The surface that the binder covers is formed by several β-strands, the loops around them and part of a helix. It belongs to a translation elongation factor IF5A C-terminal domain-containing protein from the nematode group Tylenchina, and the sequence used here may represent a single domain.

Target sequence: MDVPVVKRKEYQLLSINDDSYVSLMDLDTCETKDDLKLPEGQLGDEIKQAFEKDESSISLAVVAACGEEAILGWKTMTK

Starting binder, a nanobody (VHH) of 116 residues: QVQLQESGGGLVQAGGSLRLSCVASGRDASMDYSVWFRQAPGKERKFVAAIYRRRTSYAESVKGRFTISRDNAKNTVHLQMNSLKPEDTAVYYCHSYRLRYREHYWGKGTQVTVSS

Predicted complex (target, then binder):
């Protein structure tokens, strides 16, 4: 069994839609991604609260492995 | 649908200023989340500045020199570029995301050339 390839990439959060799907942008390639939901629980609540403050841009860490993708972290963009 | 058109590019001496505009047109045109990118010849496209409501953000290389702003009455986003440097030479692209439609739009770009 081969070891799965794990890819980690950060995206800028563009929006959180009513159905909890997010729209993301890869600022390196300018490609957009809108097929992920906010994580449930505390992580998702933190992201939503930070985004809705409207004070700083939010970066999400997306990890991809074995055909699955998940949002596993976030940070604010500094000045 | 919606189309974005950049304007305001051109040739300018180092230390000079330019003001780029990005106008949204078409049926039910609007701008919600807007981003400026730039791409120098032979280089990857890079983030420059973004605006959503009152939130702005800038690439480190342009902070203090560039200011992004929005004129909602005209469906227009501007990028004021001051203290321009030769390394700012690039094609500047406007991107907009419209929340209601969950749609992304790109302009065709406007050339900015800064001579030393």
């Amino acid at each position: 069994m081969d070891v799965p390839v794990v890819k980690r990439k950060e995206y800028q959060l563009l929006s959180i839609n009513d159905d909890s799907y997010v729209s993301l942008m890869d600022l390196d390639t300018c490609e957009t991604k809108d097929d992920l939901k906010l994580p449930e629980g505390q992580l998702g609540d933190e992201i939503k609260q930070a985004f809705e403050k409207d004070e700083s841009s939010i970066s999400l860490a997306v990890v991809a492995a074995c055909g699955e993708e998940a949002i596993l972290g976030w940070k604010t963009m500094t000045k | 649908q919606v189309q974005l058109q950049e304007s305001g590019g051109g040739l300018v001496q180092a230390g000079g200023s330019l003001r780029l505009s990005c106008v949204a047109s078409g049926r039910d045109a609007s701008m919600d989340y807007s981003v400026w990118f730039r791409q120098a010849p032979g280089k990857e496209r890079k983030f420059v500045a973004a605006i959503y409501r009152r939130r702005t953000s800038y690439a480190e290389s342009v902070k203090g020199r560039f200011t992004i702003s929005r004129d909602n009455a005209k469906n227009t986003v501007h990028l004021q570029m001051n203290s321009l440097k030769p390394e700012d030479t690039a094609v500047y692209y406007c991107h907009s995301y419209r929340l209601r439609y969950r749609e992304h739009y790109w302009g065709k770009g406007t050339q900015v050339t800064v001579s030393s």

Residues are numbered sequentially along each chain, without an antibody numbering scheme. All structures and effects on binding come from computational prediction rather than measurement. Each candidate carries edits to the binder and is compared with the template, the best design up to that point. The first template is the starting nanobody, which cannot be placed reliably on the target.

## Candidate 1: positions 55 and 99

Arginine 55 to methionine, in CDR2, is paired with leucine 99 to tyrosine, in CDR3. Neither original residue has a known partner on the target. The pair is predicted to hurt binding. The candidate also lacks a reliable placement, so contacts cannot explain the decline, and the template stays.

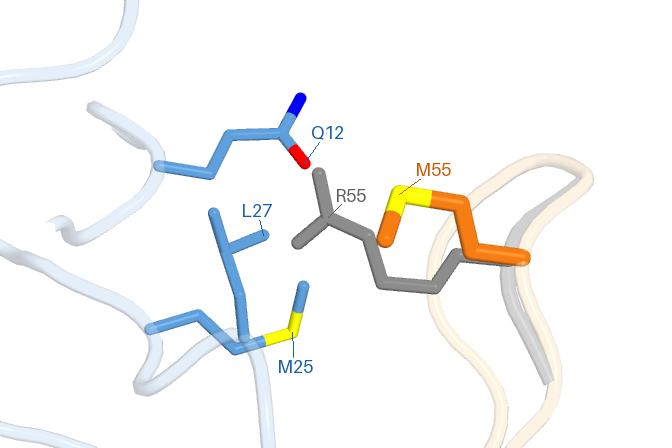
Arginine 55 to methionine in an overlay with target Gln12, Met25 and Leu27, with the old side chain gray, the new one orange and target residues blue. In every panel, a dashed line is a polar contact in that particular model; a bond that most other predictions lack is treated as absent in the text.

## Candidate 2: positions 50 and 97

Alanine 50 to arginine, in CDR2, accompanies tyrosine 97 to leucine, in CDR3, both at sites without established contacts. Compared with the template, the candidate is predicted to have reduced affinity. It gains a bulky cation and loses an aromatic ring, but its position is too uncertain to show which matters.

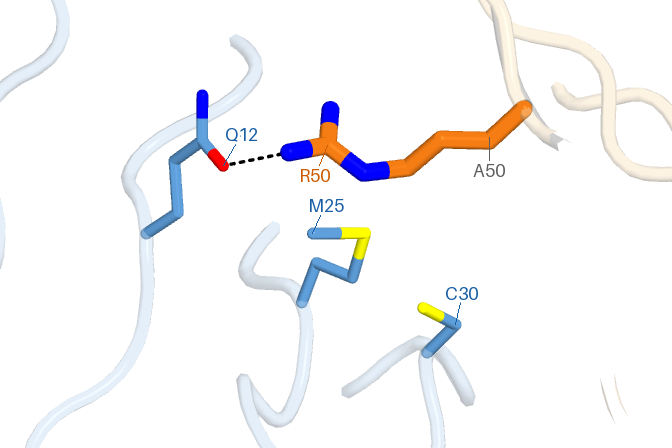
Alanine 50 to arginine, overlaid, with target Gln12, Met25 and Cys30.

## Candidate 3: positions 55 and 104

The edits are arginine 55 to phenylalanine and, in CDR3, histidine 104 to glutamine. What the old side chains touch is unknown. The computed effect on affinity is detrimental. No dependable complex emerges with an aromatic ring at 55 and an amide at 104, leaving the cause open.

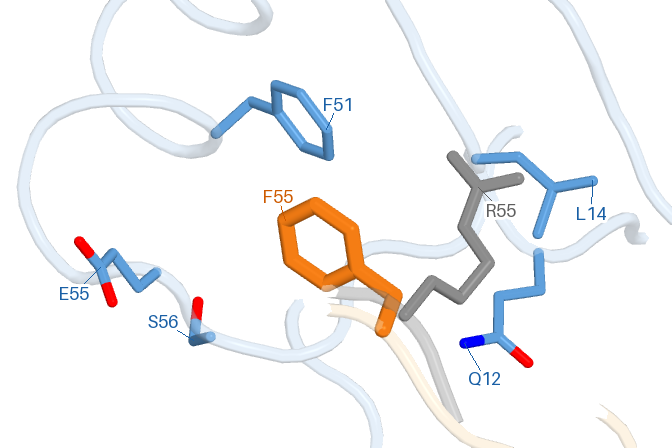
Arginine 55 to phenylalanine, overlaid, with target Gln12, Leu14 and Phe51.

## Candidate 4: positions 54 and 55

Arginine 54 to methionine and arginine 55 to asparagine replace adjacent CDR2 residues with no assigned contacts. In the prediction, these edits hurt binding. The geometry remains unresolved, so removing two positive charges is not enough here to give a defined interface.

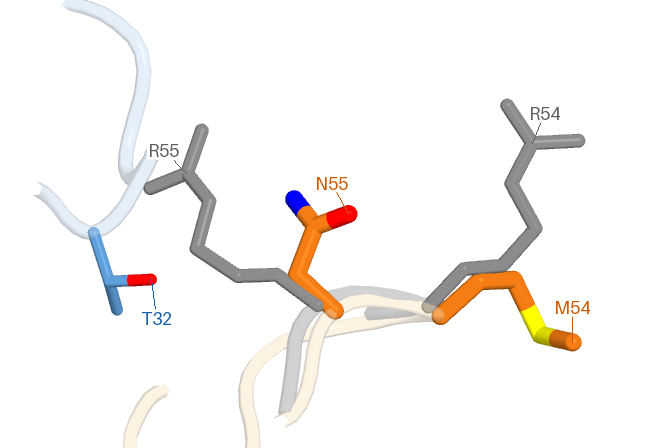
Arginine 54 to methionine and arginine 55 to asparagine, overlaid, with target Thr32.

## Candidate 5: positions 55 and 104

Arginine 55 to asparagine is now combined with histidine 104 to serine, again without known contacts for the originals. Affinity is predicted to fall below that of the template. The two smaller polar residues yield no trustworthy arrangement from which to draw a reason.

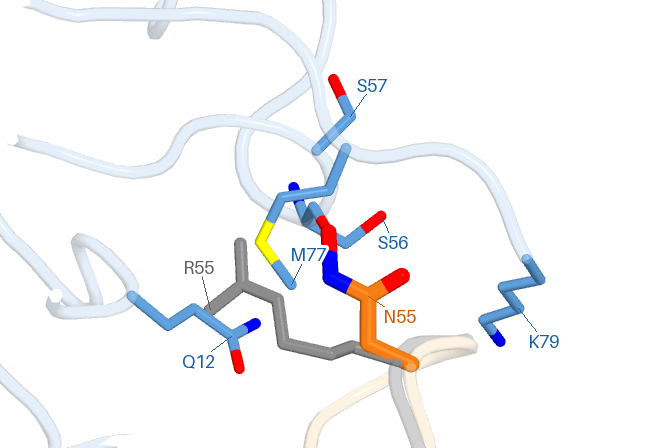
Arginine 55 to asparagine, overlaid, with target Gln12, Ser56 and Ser57.

## Candidate 6: positions 52 and 55

Tyrosine 52 to leucine and arginine 55 to tyrosine alter two CDR2 residues whose partners are undefined. The expected effect on affinity is unfavorable. This more hydrophobic loop gives no credible complex to explain the result, and the starting nanobody remains the template.

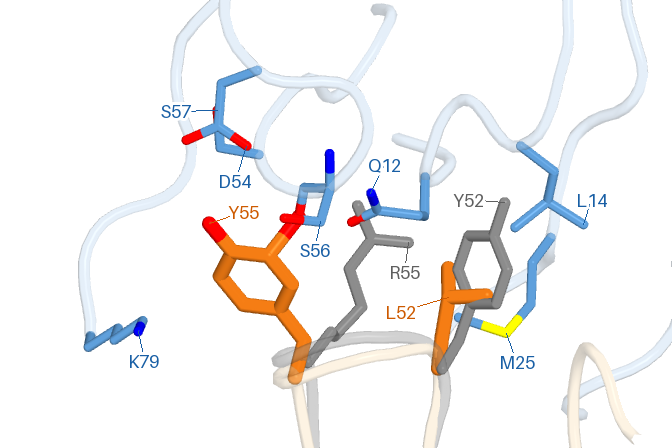
Tyrosine 52 to leucine and arginine 55 to tyrosine, overlaid, with target Leu14, Asp54 and Ser56.

## Candidate 7: positions 52 and 55

The same two sites, still without assigned contacts, receive tyrosine 52 to arginine and arginine 55 to methionine. The pair is predicted to help binding greatly, and this candidate becomes the template.

The nanobody now has a well-defined position. Its Arg52 lies against target Phe51, hydrogen-bonds to that residue's backbone and forms salt bridges with target Glu52 and Asp54. Binder Met55 rests on target Asp54, Ser56 and Ser57, and its backbone hydrogen-bonds to Asp54.

Arginine plausibly suits this acidic junction of helix and loop because it offers reach, positive charge and several hydrogen-bond donors, while flexible, uncharged methionine can follow the loop's surface. Met55 did not suffice in candidate 1, although it had a different companion there, so the gain belongs to the pair.

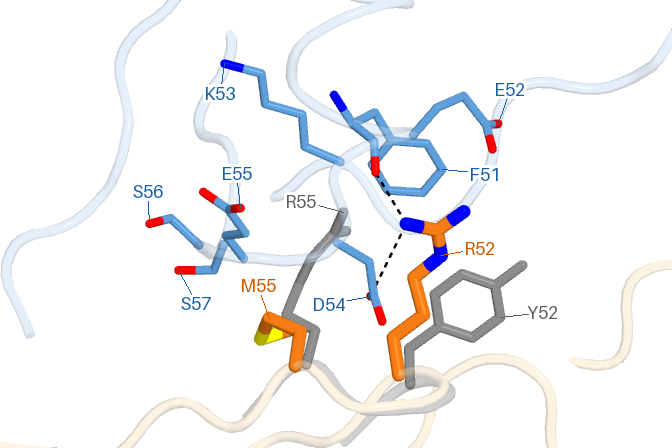
Tyrosine 52 to arginine and arginine 55 to methionine with target Phe51, Glu52, Asp54, Ser56 and Ser57.

## Candidate 8: positions 52 and 53

Arginine 52 to alanine removes the side chain that engages target Phe51, Glu52 and Asp54. Arginine 53 to lysine changes its neighbor, which pairs with target Glu52 and leans on Asp54. Relative to the template, predicted affinity drops sharply. The defined placement is lost, perhaps because alanine cannot bridge to the acids and lysine only partly imitates arginine.

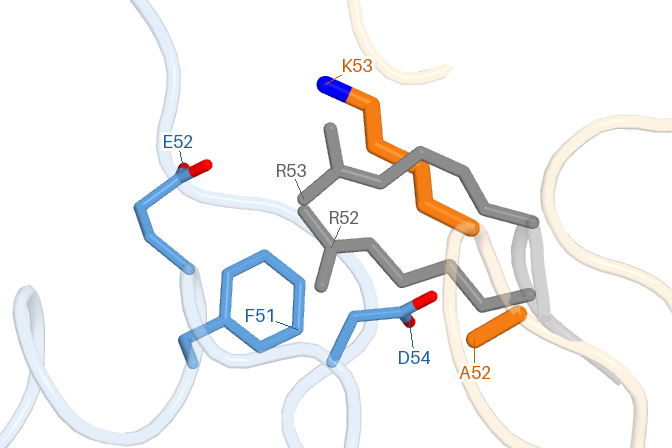
Arginine 52 to alanine and arginine 53 to lysine, overlaid, with target Phe51, Glu52 and Asp54.

## Candidate 9: positions 54 and 56

The edits are arginine 54 to threonine and threonine 56 to isoleucine, both in CDR2. Binder Arg54 hydrogen-bonds to target Asp54 through its backbone, whereas Thr56 has no persistent contact. Essentially no effect on affinity is expected, and the template stays.

The new Thr54 keeps the backbone bond and adds hydrogen bonds to the side chain and backbone of target Asp54, while Ile56 remains unengaged. Additional bonds evidently need not improve a prediction.

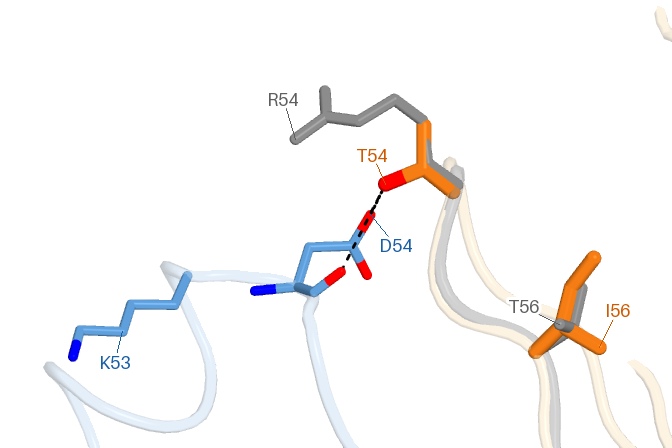
Arginine 54 to threonine and threonine 56 to isoleucine with target Lys53 and Asp54.

## Candidate 10: positions 52 and 99

Arginine 52 to serine shortens the residue that reaches target Phe51, Glu52 and Asp54, and leucine 99 to valine shortens one that touches target Asn17. Together they are predicted to hurt binding severely. No reliable complex remains. Serine is neutral and probably too short to replace arginine, although lost packing at 99 may contribute.

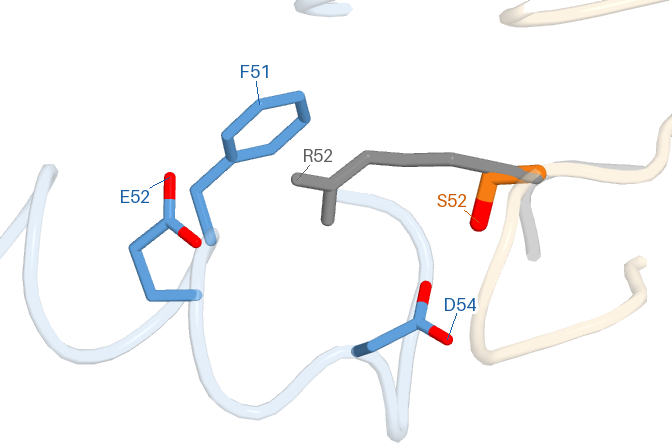
Arginine 52 to serine, overlaid, with target Phe51, Glu52 and Asp54.

## Candidate 11: positions 54 and 98

Arginine 54 to threonine returns, now with arginine 98 to glutamine in CDR3. Binder Arg54 makes its backbone hydrogen bond to target Asp54, and Arg98 has no lasting partner. Compared with the template, the candidate is predicted to have enhanced affinity, and both edits are carried forward.

Thr54 retains the backbone bond and adds another to target Asp54, as suits a short hydroxyl-bearing residue beside a carboxylate. Gln98 makes no stable contact, and the binder's salt bridges to target Glu52 no longer appear. Since Thr54 gave no net gain in candidate 9, either Gln98 helps indirectly or Ile56 masked a benefit there. The contacts do not decide between these readings.

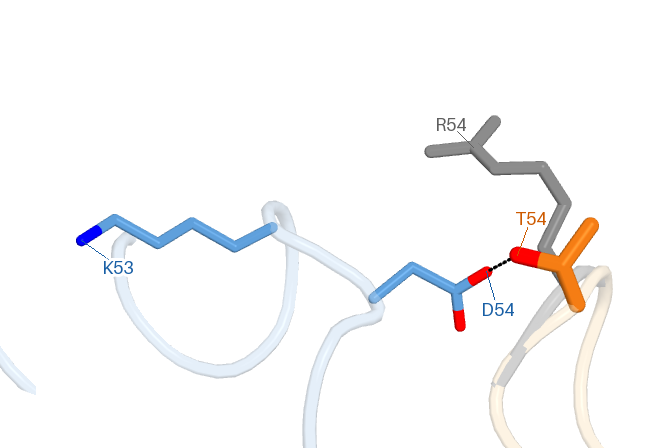
Arginine 54 to threonine with target Lys53 and Asp54.

## Candidate 12: positions 52 and 55

Arginine 52 to tyrosine and methionine 55 to arginine restore two starting residues. In the template, Arg52 engages target Phe51 and Asp54, and Met55 covers target Asp54, Ser56 and Ser57. The computed effect on affinity is strongly detrimental. The placement becomes uncertain again, suggesting that Thr54 and Gln98 cannot sustain the interface without the pair introduced in candidate 7.

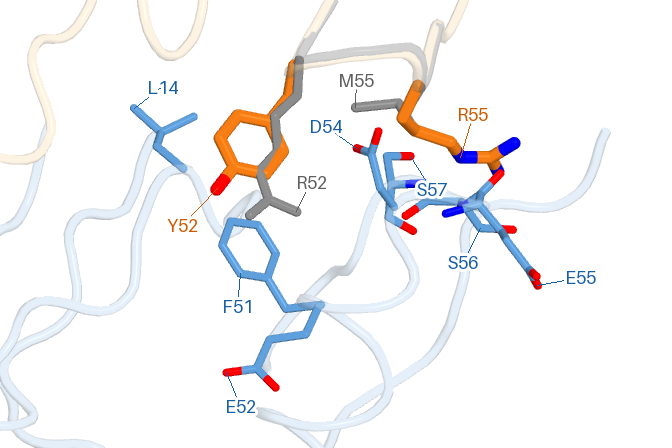
Arginine 52 to tyrosine and methionine 55 to arginine, overlaid, with target Phe51, Asp54 and Ser56.

## Candidate 13: positions 53 and 102

Arginine 53 to valine changes a residue resting on target Asp54. Arginine 102 to threonine, in CDR3, changes one that lies against target Asn17 and forms a salt bridge with Asp19. The prediction is that binding suffers badly. The complex loses its definition, plausibly because positive charge is withdrawn from two acidic loops at once.

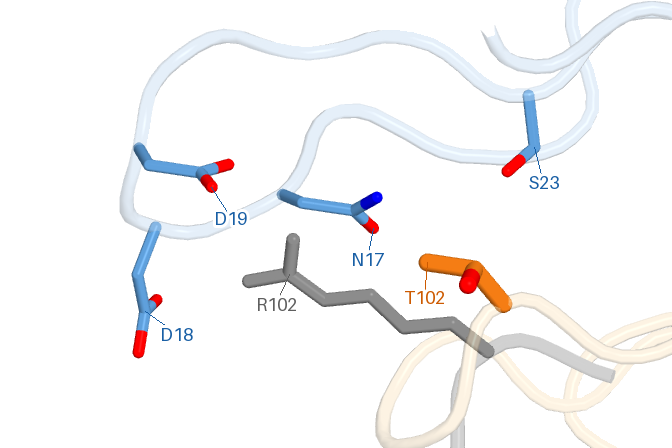
Arginine 102 to threonine, overlaid, with target Asn17, Asp18 and Asp19.

## Candidate 14: positions 52 and 97

Arginine 52 to glutamine alters the partner of target Phe51 and Asp54. Tyrosine 97 to histidine alters a ring that covers target Ser15 and Ser23 and hydrogen-bonds to the latter. Affinity is predicted to be far lower than the template's, and no new contacts can be assigned. Glutamine cannot form a salt bridge and histidine has less reach than tyrosine, so either edit could be responsible.

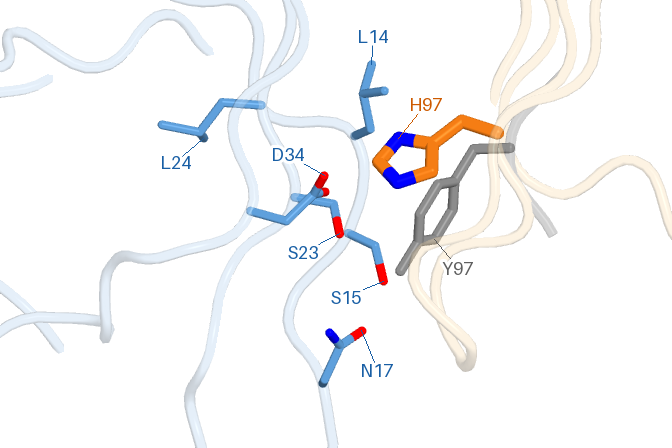
Tyrosine 97 to histidine, overlaid, with target Ser15, Asn17 and Ser23.

## Candidate 15: positions 54 and 95

The edits are threonine 54 to glycine and, at the base of CDR3, histidine 95 to tyrosine. Binder Thr54 hydrogen-bonds to target Asp54, and His95 sits against target Met25. The expected effect on affinity is a large loss. The candidate cannot be positioned with confidence. Glycine may loosen CDR2, or the larger tyrosine may crowd the target's strands.

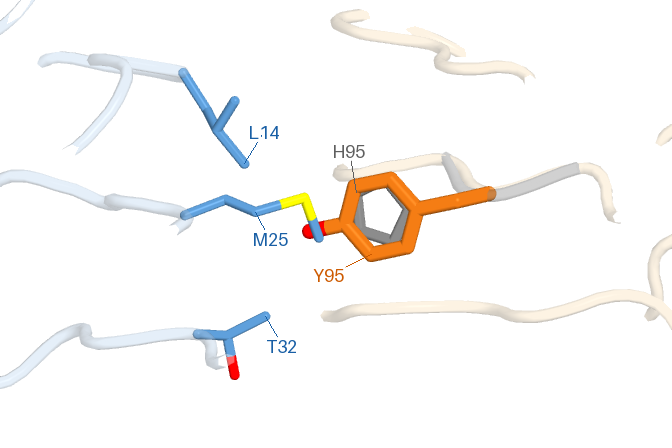
Histidine 95 to tyrosine, overlaid, with target Leu14, Met25 and Thr32.

## Candidate 16: positions 30 and 55

Serine 30 to aspartate, in CDR1, accompanies methionine 55 to arginine. Binder Ser30 has no consistent contact, while Met55 lies along target Asp54, Ser56 and Ser57. The pair is predicted to hurt binding substantially, and the placement is lost. Position 55 is the likelier cause because it touches the target, though an added negative charge could also disfavor this acidic surface.

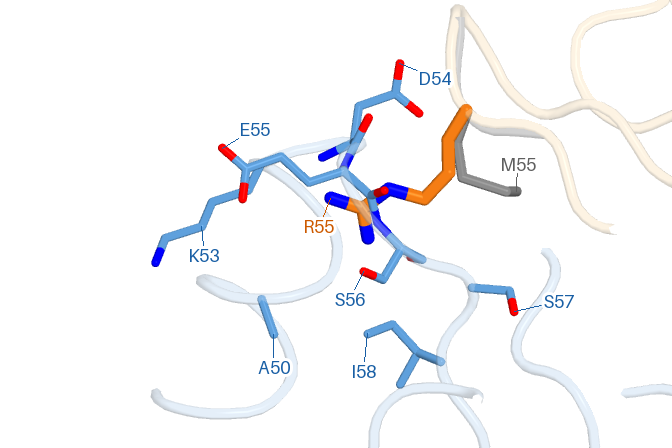
Methionine 55 to arginine, overlaid, with target Asp54, Ser56 and Ser57.

## Candidate 17: positions 57 and 102

Serine 57 to asparagine changes a CDR2 residue that only grazes the target's own Ser57. Arginine 102 to serine changes the partner of target Asn17 and Asp19. Against the template, predicted affinity is greatly reduced, with no dependable interface. Candidate 13 also lost Arg102 and fared similarly, which points to its salt bridge without isolating it.

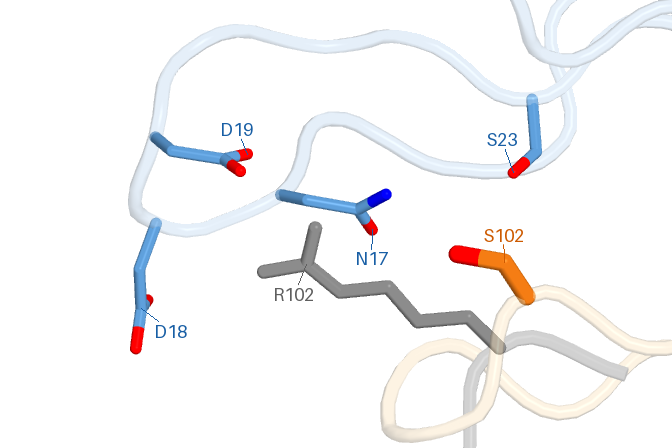
Arginine 102 to serine, overlaid, with target Asn17, Asp19 and Ser23.

## Candidate 18: positions 33 and 55

Tyrosine 33 to arginine, in CDR1, is combined with methionine 55 to arginine. Binder Tyr33 hydrogen-bonds to target Gln12 and rests on Leu14, and Met55 contacts the target loop around Ser56. The computed effect on affinity is highly unfavorable, and the geometry is unresolved. Arginine may be a poor cover for leucine, but Arg55 also occurs in candidates 12 and 16 and might account for the loss alone.

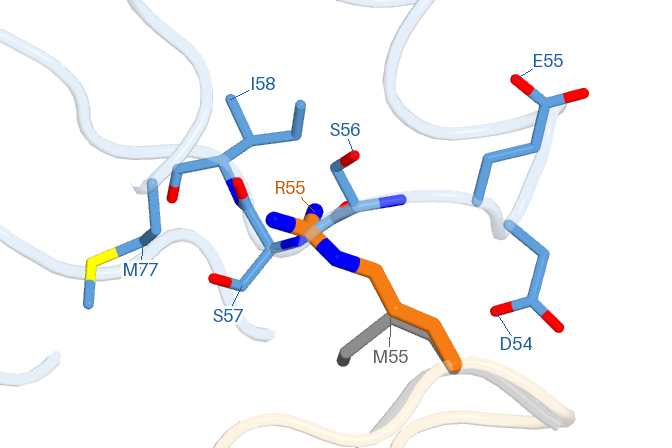
Methionine 55 to arginine, overlaid, with target Asp54, Glu55, Ser56 and Ser57.

## Candidate 19: positions 52 and 55

Arginine 52 to methionine and methionine 55 to histidine replace the residues spanning target Phe51, Asp54, Ser56 and Ser57. They are predicted to hurt binding markedly, and the template stays. No convincing complex forms. Methionine has much of arginine's length without its charge or side-chain donors, and a rigid histidine ring may fit the target loop less well.

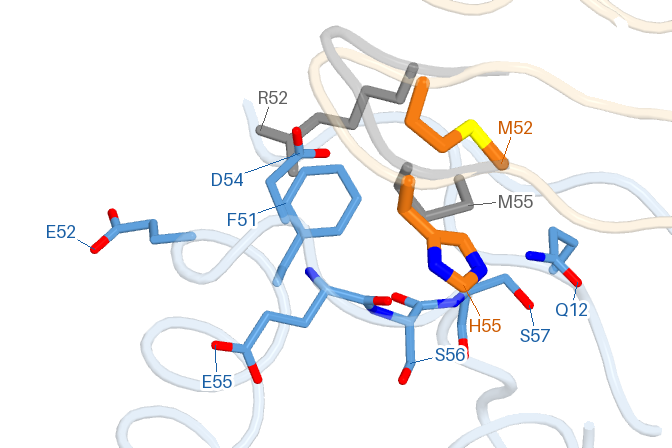
Arginine 52 to methionine and methionine 55 to histidine, overlaid, with target Phe51, Asp54 and Ser56.

## The resulting interface

The best design is candidate 11, which has a confidently modelled interface and is predicted to bind far better than the starting nanobody. It carries tyrosine 52 to arginine, arginine 54 to threonine, arginine 55 to methionine and arginine 98 to glutamine.

Final sequence: QVQLQESGGGLVQAGGSLRLSCVASGRDASMDYSVWFRQAPGKERKFVAAIRRTMTSYAESVKGRFTISRDNAKNTVHLQMNSLKPEDTAVYYCHSYQLRYREHYWGKGTQVTVSS

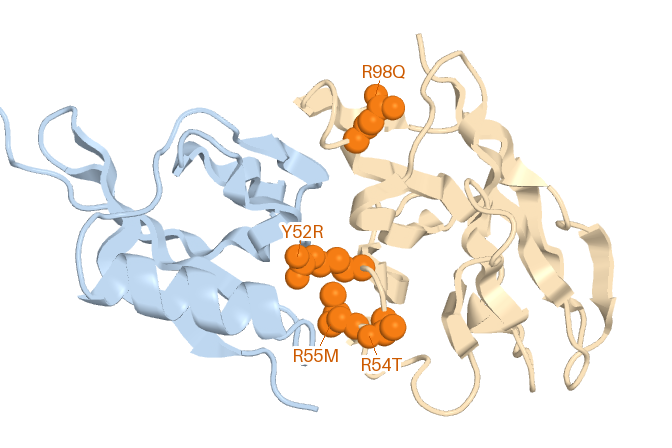
The whole final complex, with the target pale blue, the binder pale orange and side chains that differ from the start as orange spheres.

The predictions favor a binder whose CDR2 gathers around target Asp54. This calls for arginine at 52 to pair with that acid and engage Phe51, arginine at 53 alongside it, and uncharged methionine at 55 along the target's serines. Threonine at 54 adds hydrogen bonding, though its benefit appears only together with glutamine at 98. In CDR3, arginine at 102 meets a second target acid, Asp19.

The target's strands and nearby loops are matched mostly by rings. Binder Tyr33 covers target Leu14 and bonds to Gln12, Tyr97 covers target Ser15 and Ser23, His95 meets target Met25, and His104 touches target Thr32 and bonds to Asp34. Framework residues Phe37, Arg45, Phe47 and Trp106 share a hydrophobic target patch of Met25, Leu27 and Cys30, while framework Lys63 bonds to the backbone of target Lys79. These framework contacts are untested by edits.

Because every candidate carries two edits, individual preferences remain inferences. The predictions nevertheless argue against replacing binder Arg52 or Arg102 with neutral residues, and against returning arginine to position 55. They favor positive charge where it reaches a particular carboxylate, with uncharged packing and hydrogen bonds beside it.